# Side-chain swaps in a nanobody against globin CTT-VI

The target is globin CTT-VI, a haemoglobin of the midge Chironomus thummi thummi. The site is a mostly helical surface that mixes hydrophobic and charged side chains and includes the target's N-terminal loop.

Target sequence: AVLTTEQADLVKKTWSTVKFNEVDILYAVFKAYPDIMAKFPQFAGKDLDSIKDSAAFATHATRIVSFLSEVISLAGSDANIPAIQNLAKELATSHKPRGVSKDQFTEFRTALFTYLKAHINFDGPTETAWTLALDTTYAMLFSAMDS

Starting nanobody: EVQLVESGGGVVQPGGSLRLSCAASGFTFSDAFLYWYRQAAGIERELIASIMGGGATYYVDSVKGRFTISRDNSENTMYLQMNSLRAEDTGLYYCAKLDLYALLNGRNSPEAEFVWGQGTLVTVSS

Backbone model:
């Protein structure tokens, strides 16, 4: 595995402290990158502050966080690599019709790191662990996007 | 055959600058996730910087503001510009590429999931 056992544990531990803030995480992403928000028909063109308390927003935030939680739970074991690859393929397939670009997925990654840095003690070893974890998943995602 | 060849290392005084190059071949360079690692004597290799295919970068705290990673997709070359060099920057500098094939086929070691260059030596001394 690209991550050591210690690095995988850092990602899981730090994620566990913020993963229940689903609405706050999605809000931070859309606030930083409105072009991501525009790719979702149910949110496109709407005022972010007016929709953040809605059931639709909460439902979508929960789906994003559940997806991330599933990927993170699989980190650190080579036996789980096929499952992570399948999740990456599903993500690529579901977002291709919307025209979501590799750059927009990278924006999401940047927004997530900004959120993590603001809400946990995101020291150097933790940032390195997250970087390698996301690189692994993103390499599979980008490969699937290229067909 | 995937090849990564580092160059640009040398001896430099503290406060000086060096630019390392990593010439790459044998893969689609523009898609690759690329890395600089360094290894001081008696220590494991440590990640110092990385760059995604889309150009997003990462740096460890000890080099932030002093080192700049970049890529030139037209020349299949990655660079590391090192400024304000310190004695603790002395070491063997490796470029590396994430090997998606090795990753997907269940390799058990982080080193096995990367393709490594041979390294270029940087010595910072007065």
């Amino acid at each position: 595995a690209v991550l050591t056992t210690e690095q995988a544990d850092l990602v899981k531990k730090t994620w566990s402290t913020v993963k229940f803030n689903e609405v706050d995480i999605l809000y931070a992403v859309f606030k930083a990158y409105p072009d991501i928000m525009a790719k979702f028909p149910q949110f496109a063109g709407k005022d972010l502050d007016s929709i953040k308390d809605s059931a639709a927003f909460a439902t979508h935030a929960t789906r994003i966080v559940s997806f991330l939680s599933e990927v993170i739970s699989l980190a650190g074991s080579d036996a789980n690599i096929p499952a992570i690859q399948n999740l990456a393929k599903e993500l690529a397939t579901s977002h291709k019709p919307r025209g979501v670009s590799k750059d927009q997925f990278t924006e999401f990654r940047t927004a997530l790191f900004t959120y993590l840095k603001a809400h946990i003690n995101f020291d150097g070893p933790t940032e390195t662990a997250w970087t390698l974890a996301l690189d692994t998943t993103y390499a599979m995602l980008f490969s699937a996007m290229d067909s | 055959e995937v090849q990564l060849v580092e160059s640009g290392g040398g001896v430099v005084q503290p406060g000086g600058s060096l630019r390392l190059s990593c010439a790459a071949s044998g893969f689609t360079f523009s898609d690759a996730f690329l890395y600089w690692y360094r290894q001081a004597a008696g220590i494991e290799r440590e990640l110092i910087a990385s760059i995604m295919g889309g150009g997003a970068t990462y740096y460890v705290d000890s080099v932030k503001g002093r080192f700049t990673i970049s890529r030139d997709n037209s020349e299949n070359t990655m660079y590391l510009q090192m400024n304000s060099l310190r004695a603790e920057d002395t070491g063997l500098y490796y470029c590396a590429k994430l090997d998606l094939y090795a990753l997907l086929n269940g390799r058990n070691s982080p080193e096995a999931e990367f393709v490594w260059g041979q390294g270029t030596l940087v010595t910072v001394s007065s």

All structures and binding effects described here come from computation rather than experiment. Numbering is sequential along each chain, not by an antibody scheme, and residues belong to the nanobody unless assigned to the target. Each mutant is made from, and compared with, the running best, initially the starting nanobody.

## E113W

The CDR3 swap E113W is predicted to weaken binding greatly. E113 lies against target A1 and V2 and hydrogen-bonds to the A1 backbone, though it sits near the like charge of target D78. Tryptophan removes that charge but yields no reliable pose, perhaps because its ring is too bulky here.

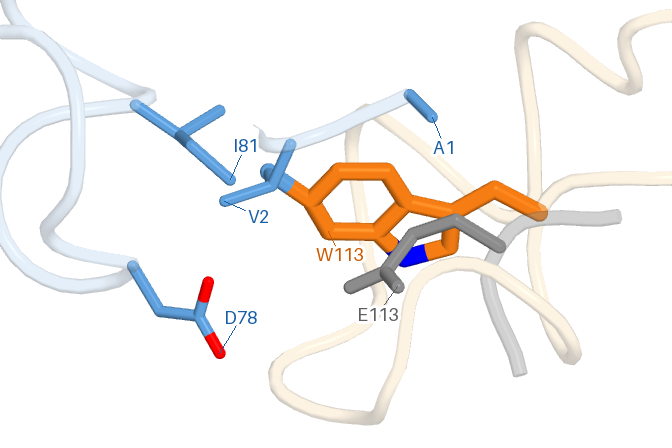
E113W beside target A1, V2 and D78, with the old side chain gray, the new one orange and target residues blue. The close-ups each come from a single predicted structure, whose polar contacts are dashed; the text goes by what most predictions agree on, which may be fewer bonds.

## Y58R

With Y58R in CDR2, the modelled interface improves greatly. Tyrosine rests on target E127, T128 and T131, hydrogen-bonding to T128. In a shifted pose, arginine forms a salt bridge with target E127 and reaches target F113 and R109. The charge pairing and new packing appear to outweigh repulsion from R109, and this mutant becomes the running best.

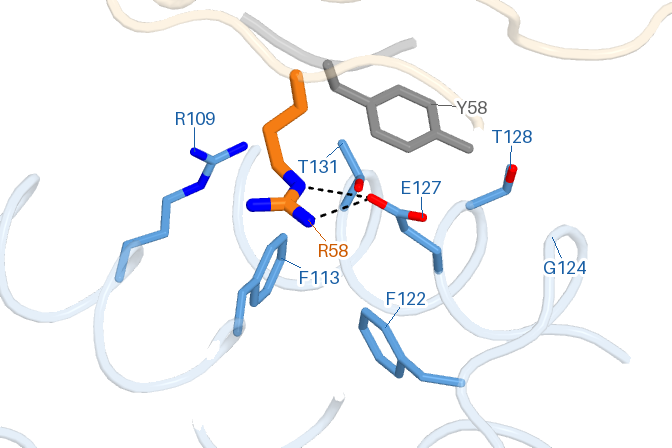
Y58R among target R109, F113, E127, T128 and T131.

## Y59T and L98T

Together, Y59T in CDR2 and L98T in CDR3 are predicted to weaken binding sharply. Y59 only grazes target E127, whereas L98 contacts target V2. The mutant cannot be placed with confidence; lost hydrophobic packing may contribute, but neither swap can be blamed individually.

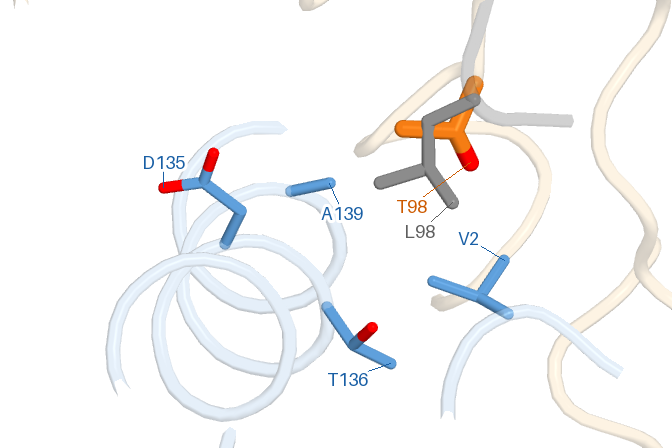
L98T laid onto the earlier pose, near target V2, D135, T136 and A139.

## R58L

The modelled interface deteriorates greatly with R58L. The pose shifts, and leucine settles against target E127 and T131, giving up arginine's salt bridge and its contact with target F113. Hydrophobic character alone seems insufficient at this CDR2 position.

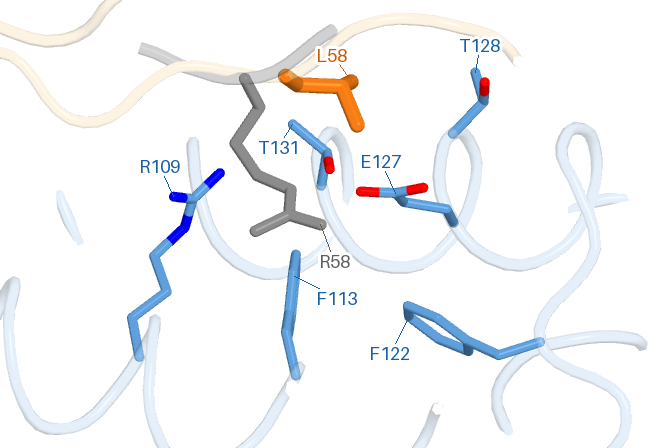
R58L with target R109, F113, E127 and T131.

## R58T

R58T is predicted to weaken binding by a large margin. Threonine, like leucine, touches target E127 and T131. Although polar, it is short and uncharged, which plausibly explains its failure to replace arginine.

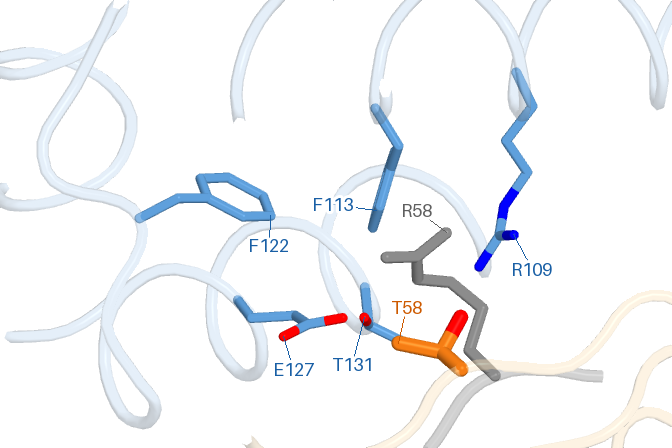
R58T with target R109, F113, E127 and T131.

## F33W

In CDR1, F33W makes the modelled interface deteriorate severely. Phenylalanine nestles among D135, Y138, A139 and F142 on one target helix, while tryptophan gives no dependable pose. Since both are aromatic, the result suggests a tight limit on ring size or shape.

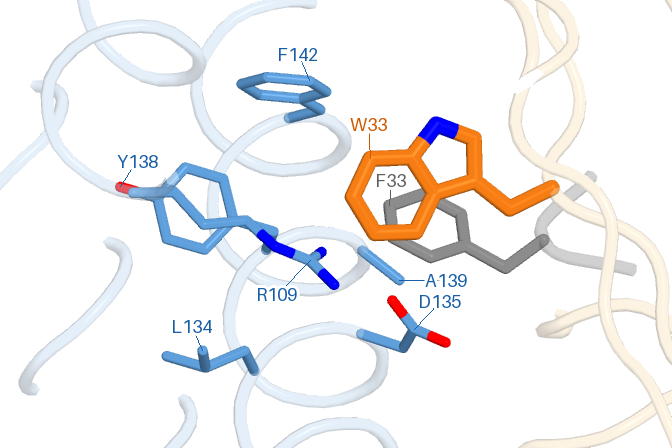
F33W against target D135, Y138, A139 and F142.

## F33N and G54E

Pairing F33N with the CDR2 swap G54E is expected to weaken binding greatly, and no convincing pose emerges. Asparagine removes the ring that covers the target helix, while glutamate adds bulk and charge where glycine just brushes target F142. Either change could be responsible.

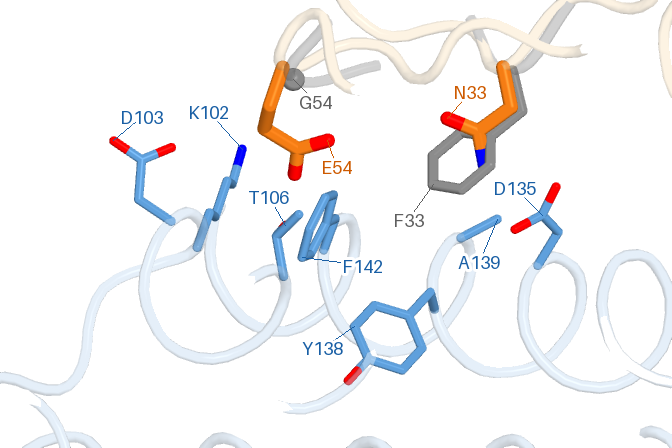
F33N and G54E laid onto the earlier pose, near target T106, D135, Y138 and F142.

## E113A

E113A is predicted to strengthen binding. Alanine gives up the hydrogen bond to target A1, but fits against target V2 and removes the negative charge near target D78. Elsewhere in CDR3, L103 gains contact with target V2 and T136, and L104 with target Q85, while R58 in CDR2 leaves target R109. Given the tryptophan result, removing the charge seems to help when the replacement is small. The swap joins Y58R in the running best.

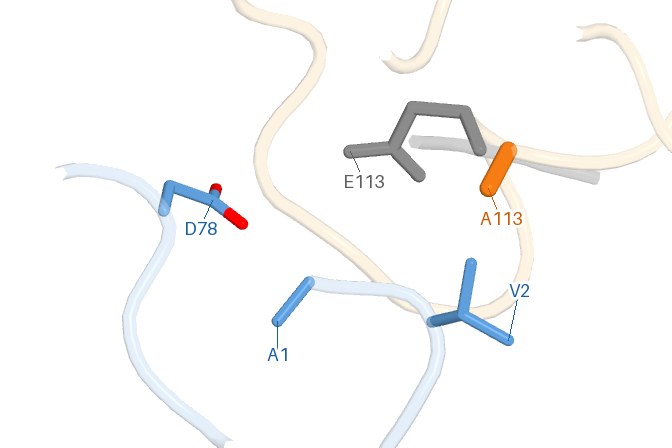
E113A beside target A1, V2 and D78.

## N108G

The CDR3 swap N108G leaves predicted binding about the same. The hydrogen bond to target A1 runs between backbones and survives without the side chain, which may explain the tolerance. Glycine adds a backbone hydrogen bond to target D78, while A113 and F114 lose target V2. The swap is not retained.

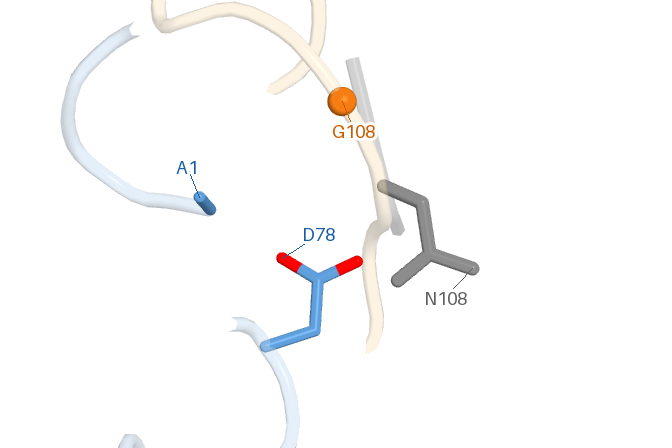
N108G near target A1 and D78.

## L98M and L104F

When CDR3 carries both L98M and L104F, the modelled interface deteriorates greatly. Methionine keeps leucine's contact with target T136 and adds target D135; phenylalanine still meets target Q85 and M140. Some neighbouring packing is lost, and R58 and D61 approach like charges on target R109 and E127, respectively. These modest changes do not clearly explain so large a decline.

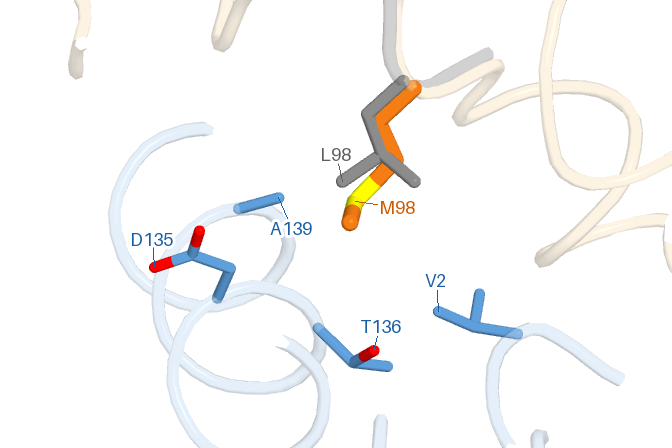
L98M near target V2, D135, T136 and A139.

## G53P and N105R

G53P in CDR2 and N105R in CDR3 are together predicted to strengthen binding. Proline lies against target F142, where glycine has no lasting contact, and may also stiffen the loop. Position 105 makes no persistent target contact with either side chain. M52 additionally reaches target T106, and the R107 backbone hydrogen-bonds to target D78. Although proline offers the more visible explanation, the two effects cannot be separated, and both swaps enter the running best.

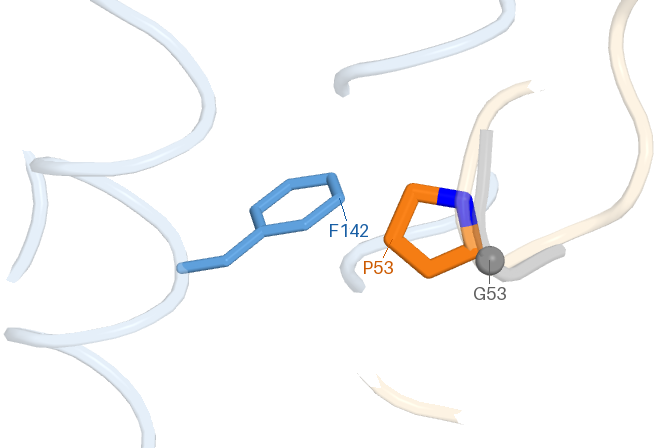
G53P beside target F142.

## F33R

F33R is predicted to weaken binding drastically. The nanobody adopts a different pose, with arginine contacting target F20 and T62 and forming a salt bridge to target E22. A flexible, charged side chain apparently cannot replace phenylalanine on the largely hydrophobic patch around target Y138 and F142.

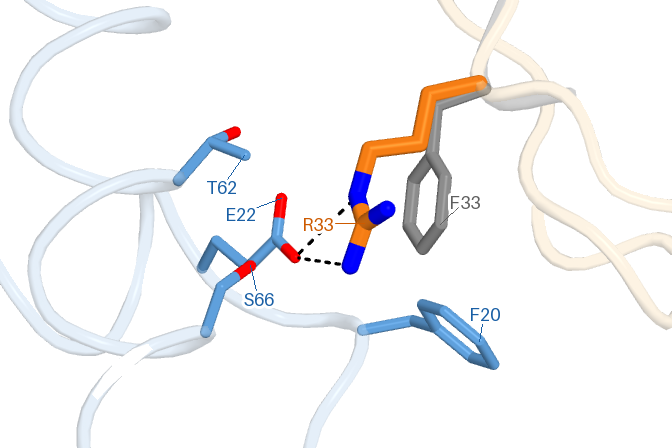
F33R with the old binder laid onto the new pose, near target F20, E22 and T62.

## R58H and P110V

The modelled interface deteriorates when R58H is combined with P110V in CDR3. Histidine hydrogen-bonds to target E127 and T131 but lacks arginine's salt bridge and contact with target F113, although K64 now pairs with target E127. Valine trades proline's packing against target T4 for a glancing approach to target A1 and V2. Both losses may matter.

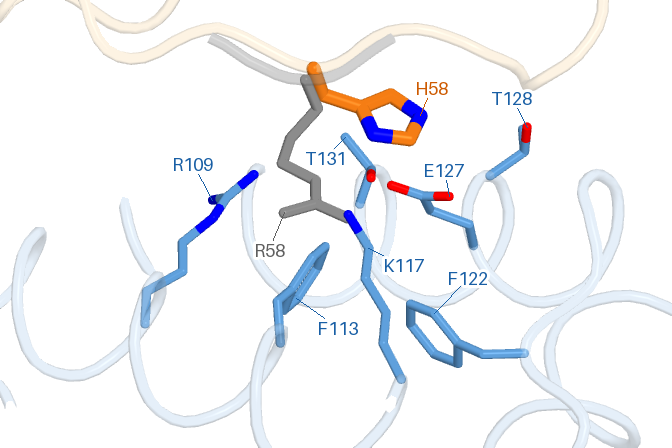
R58H among target F113, K117, E127 and T131.

## Y59F

Predicted binding is essentially unchanged by Y59F. Either ring at this CDR2 position only skims target E127, suggesting that the tyrosine hydroxyl contributes little. The running best keeps tyrosine.

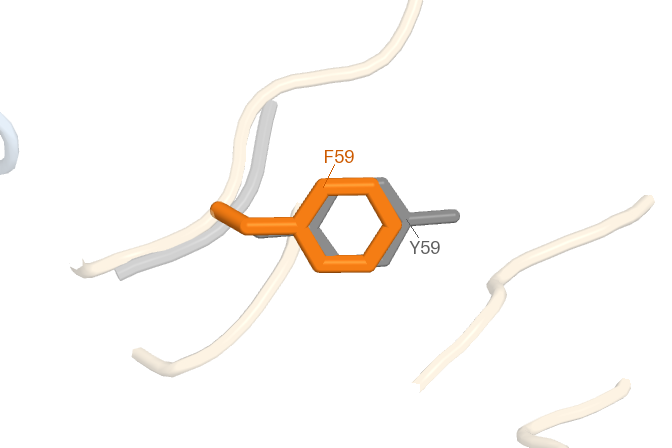
Y59F, with no target residue close enough to be drawn.

## L103V and L104V

With L103V and L104V in CDR3, predicted binding holds roughly steady. Position 103 keeps target V2 but loses target I81, T136 and M140; position 104 keeps target Q85 but also loses M140. The contacts do not explain why this thinner packing costs so little. Both leucines stay in the running best.

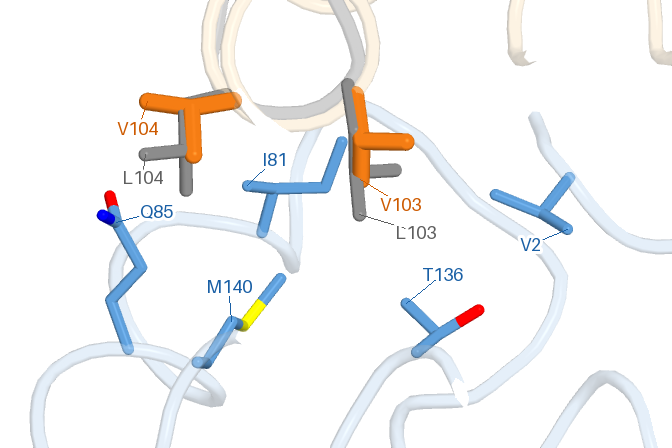
L103V and L104V near target V2, I81, Q85, T136 and M140.

## R58D and P110V

Combining R58D with P110V makes little difference to predicted binding. Aspartate keeps the contact with target F113 and, although now near a like charge on target E127, forms salt bridges with target R109 and K117. This patch thus offers partners for either charge. Valine here leaves target T4 for target V2, L3, L132 and T136, with a backbone hydrogen bond to V2, so it could be masking a cost of aspartate. Neither swap is carried forward.

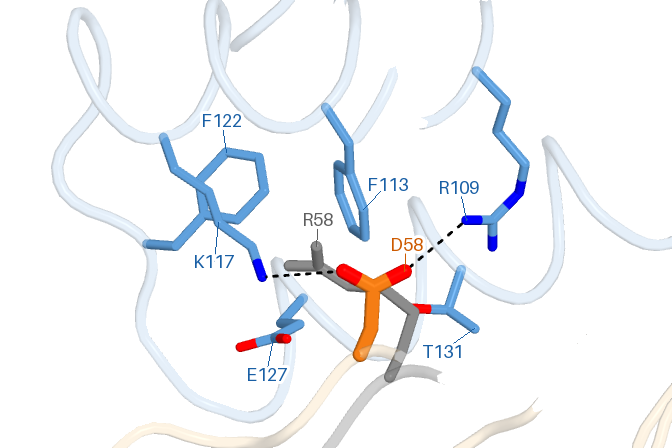
R58D among target R109, F113, K117 and E127.

## M52K

The CDR2 swap M52K is predicted to weaken binding greatly. Methionine spans target T106, R109, Y138 and F142, whereas the lysine mutant has no trustworthy pose. A positive charge is probably costly against these aromatic rings and beside target R109.

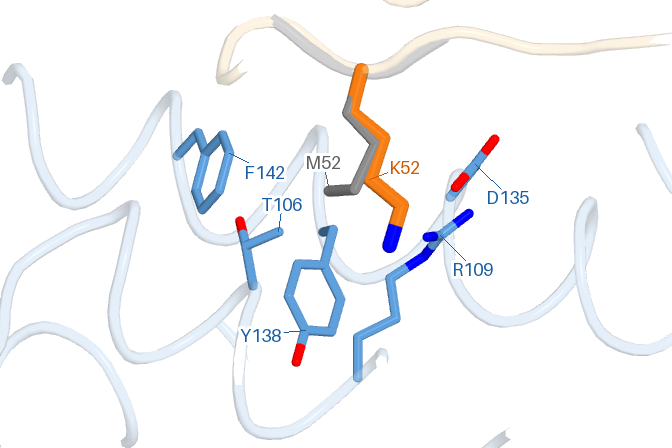
M52K laid onto the earlier pose, near target T106, R109, Y138 and F142.

## What the predictions favor

The overall best design carries G53P, Y58R, N105R and E113A. Its interface is modelled with confidence, and it is predicted to bind far more strongly than the starting nanobody.

Final sequence: EVQLVESGGGVVQPGGSLRLSCAASGFTFSDAFLYWYRQAAGIERELIASIMPGGATRYVDSVKGRFTISRDNSENTMYLQMNSLRAEDTGLYYCAKLDLYALLRGRNSPEAAFVWGQGTLVTVSS

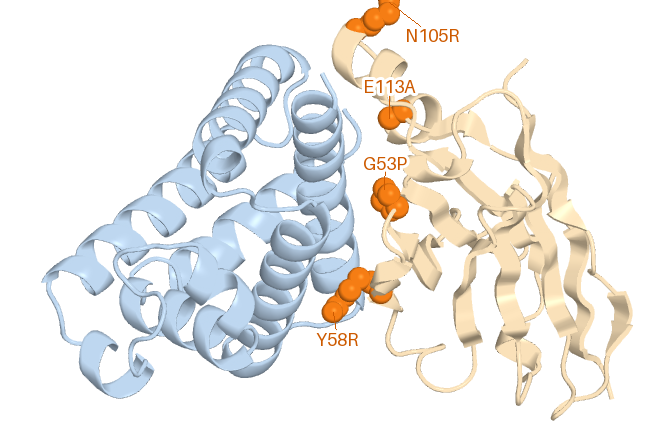
The whole final complex, with the target pale blue, the binder pale orange and side chains that differ from the start as orange spheres.

The predictions favor closely fitted hydrophobic side chains around target Y138 and F142: phenylalanine at 33 and methionine at 52, with proline at 53 supported only alongside R105. At 58 they favor a charged residue that contacts target F113 and forms a salt bridge. Arginine has the clearest support, while aspartate is comparable in the company of V110. Near the target's N-terminus, they prefer a small, neutral residue at 113. CDR3 also supplies backbone hydrogen bonds and aliphatic packing from 103 and 104, where paired leucines or valines serve about equally.

The changes to avoid, by these predictions, are a larger ring or a positive charge at 33, lysine at 52, the neutral residues tried at 58, and tryptophan at 113. The pairs Y59T with L98T, F33N with G54E, and L98M with L104F are also disfavored, although the cost of each individual swap is unresolved.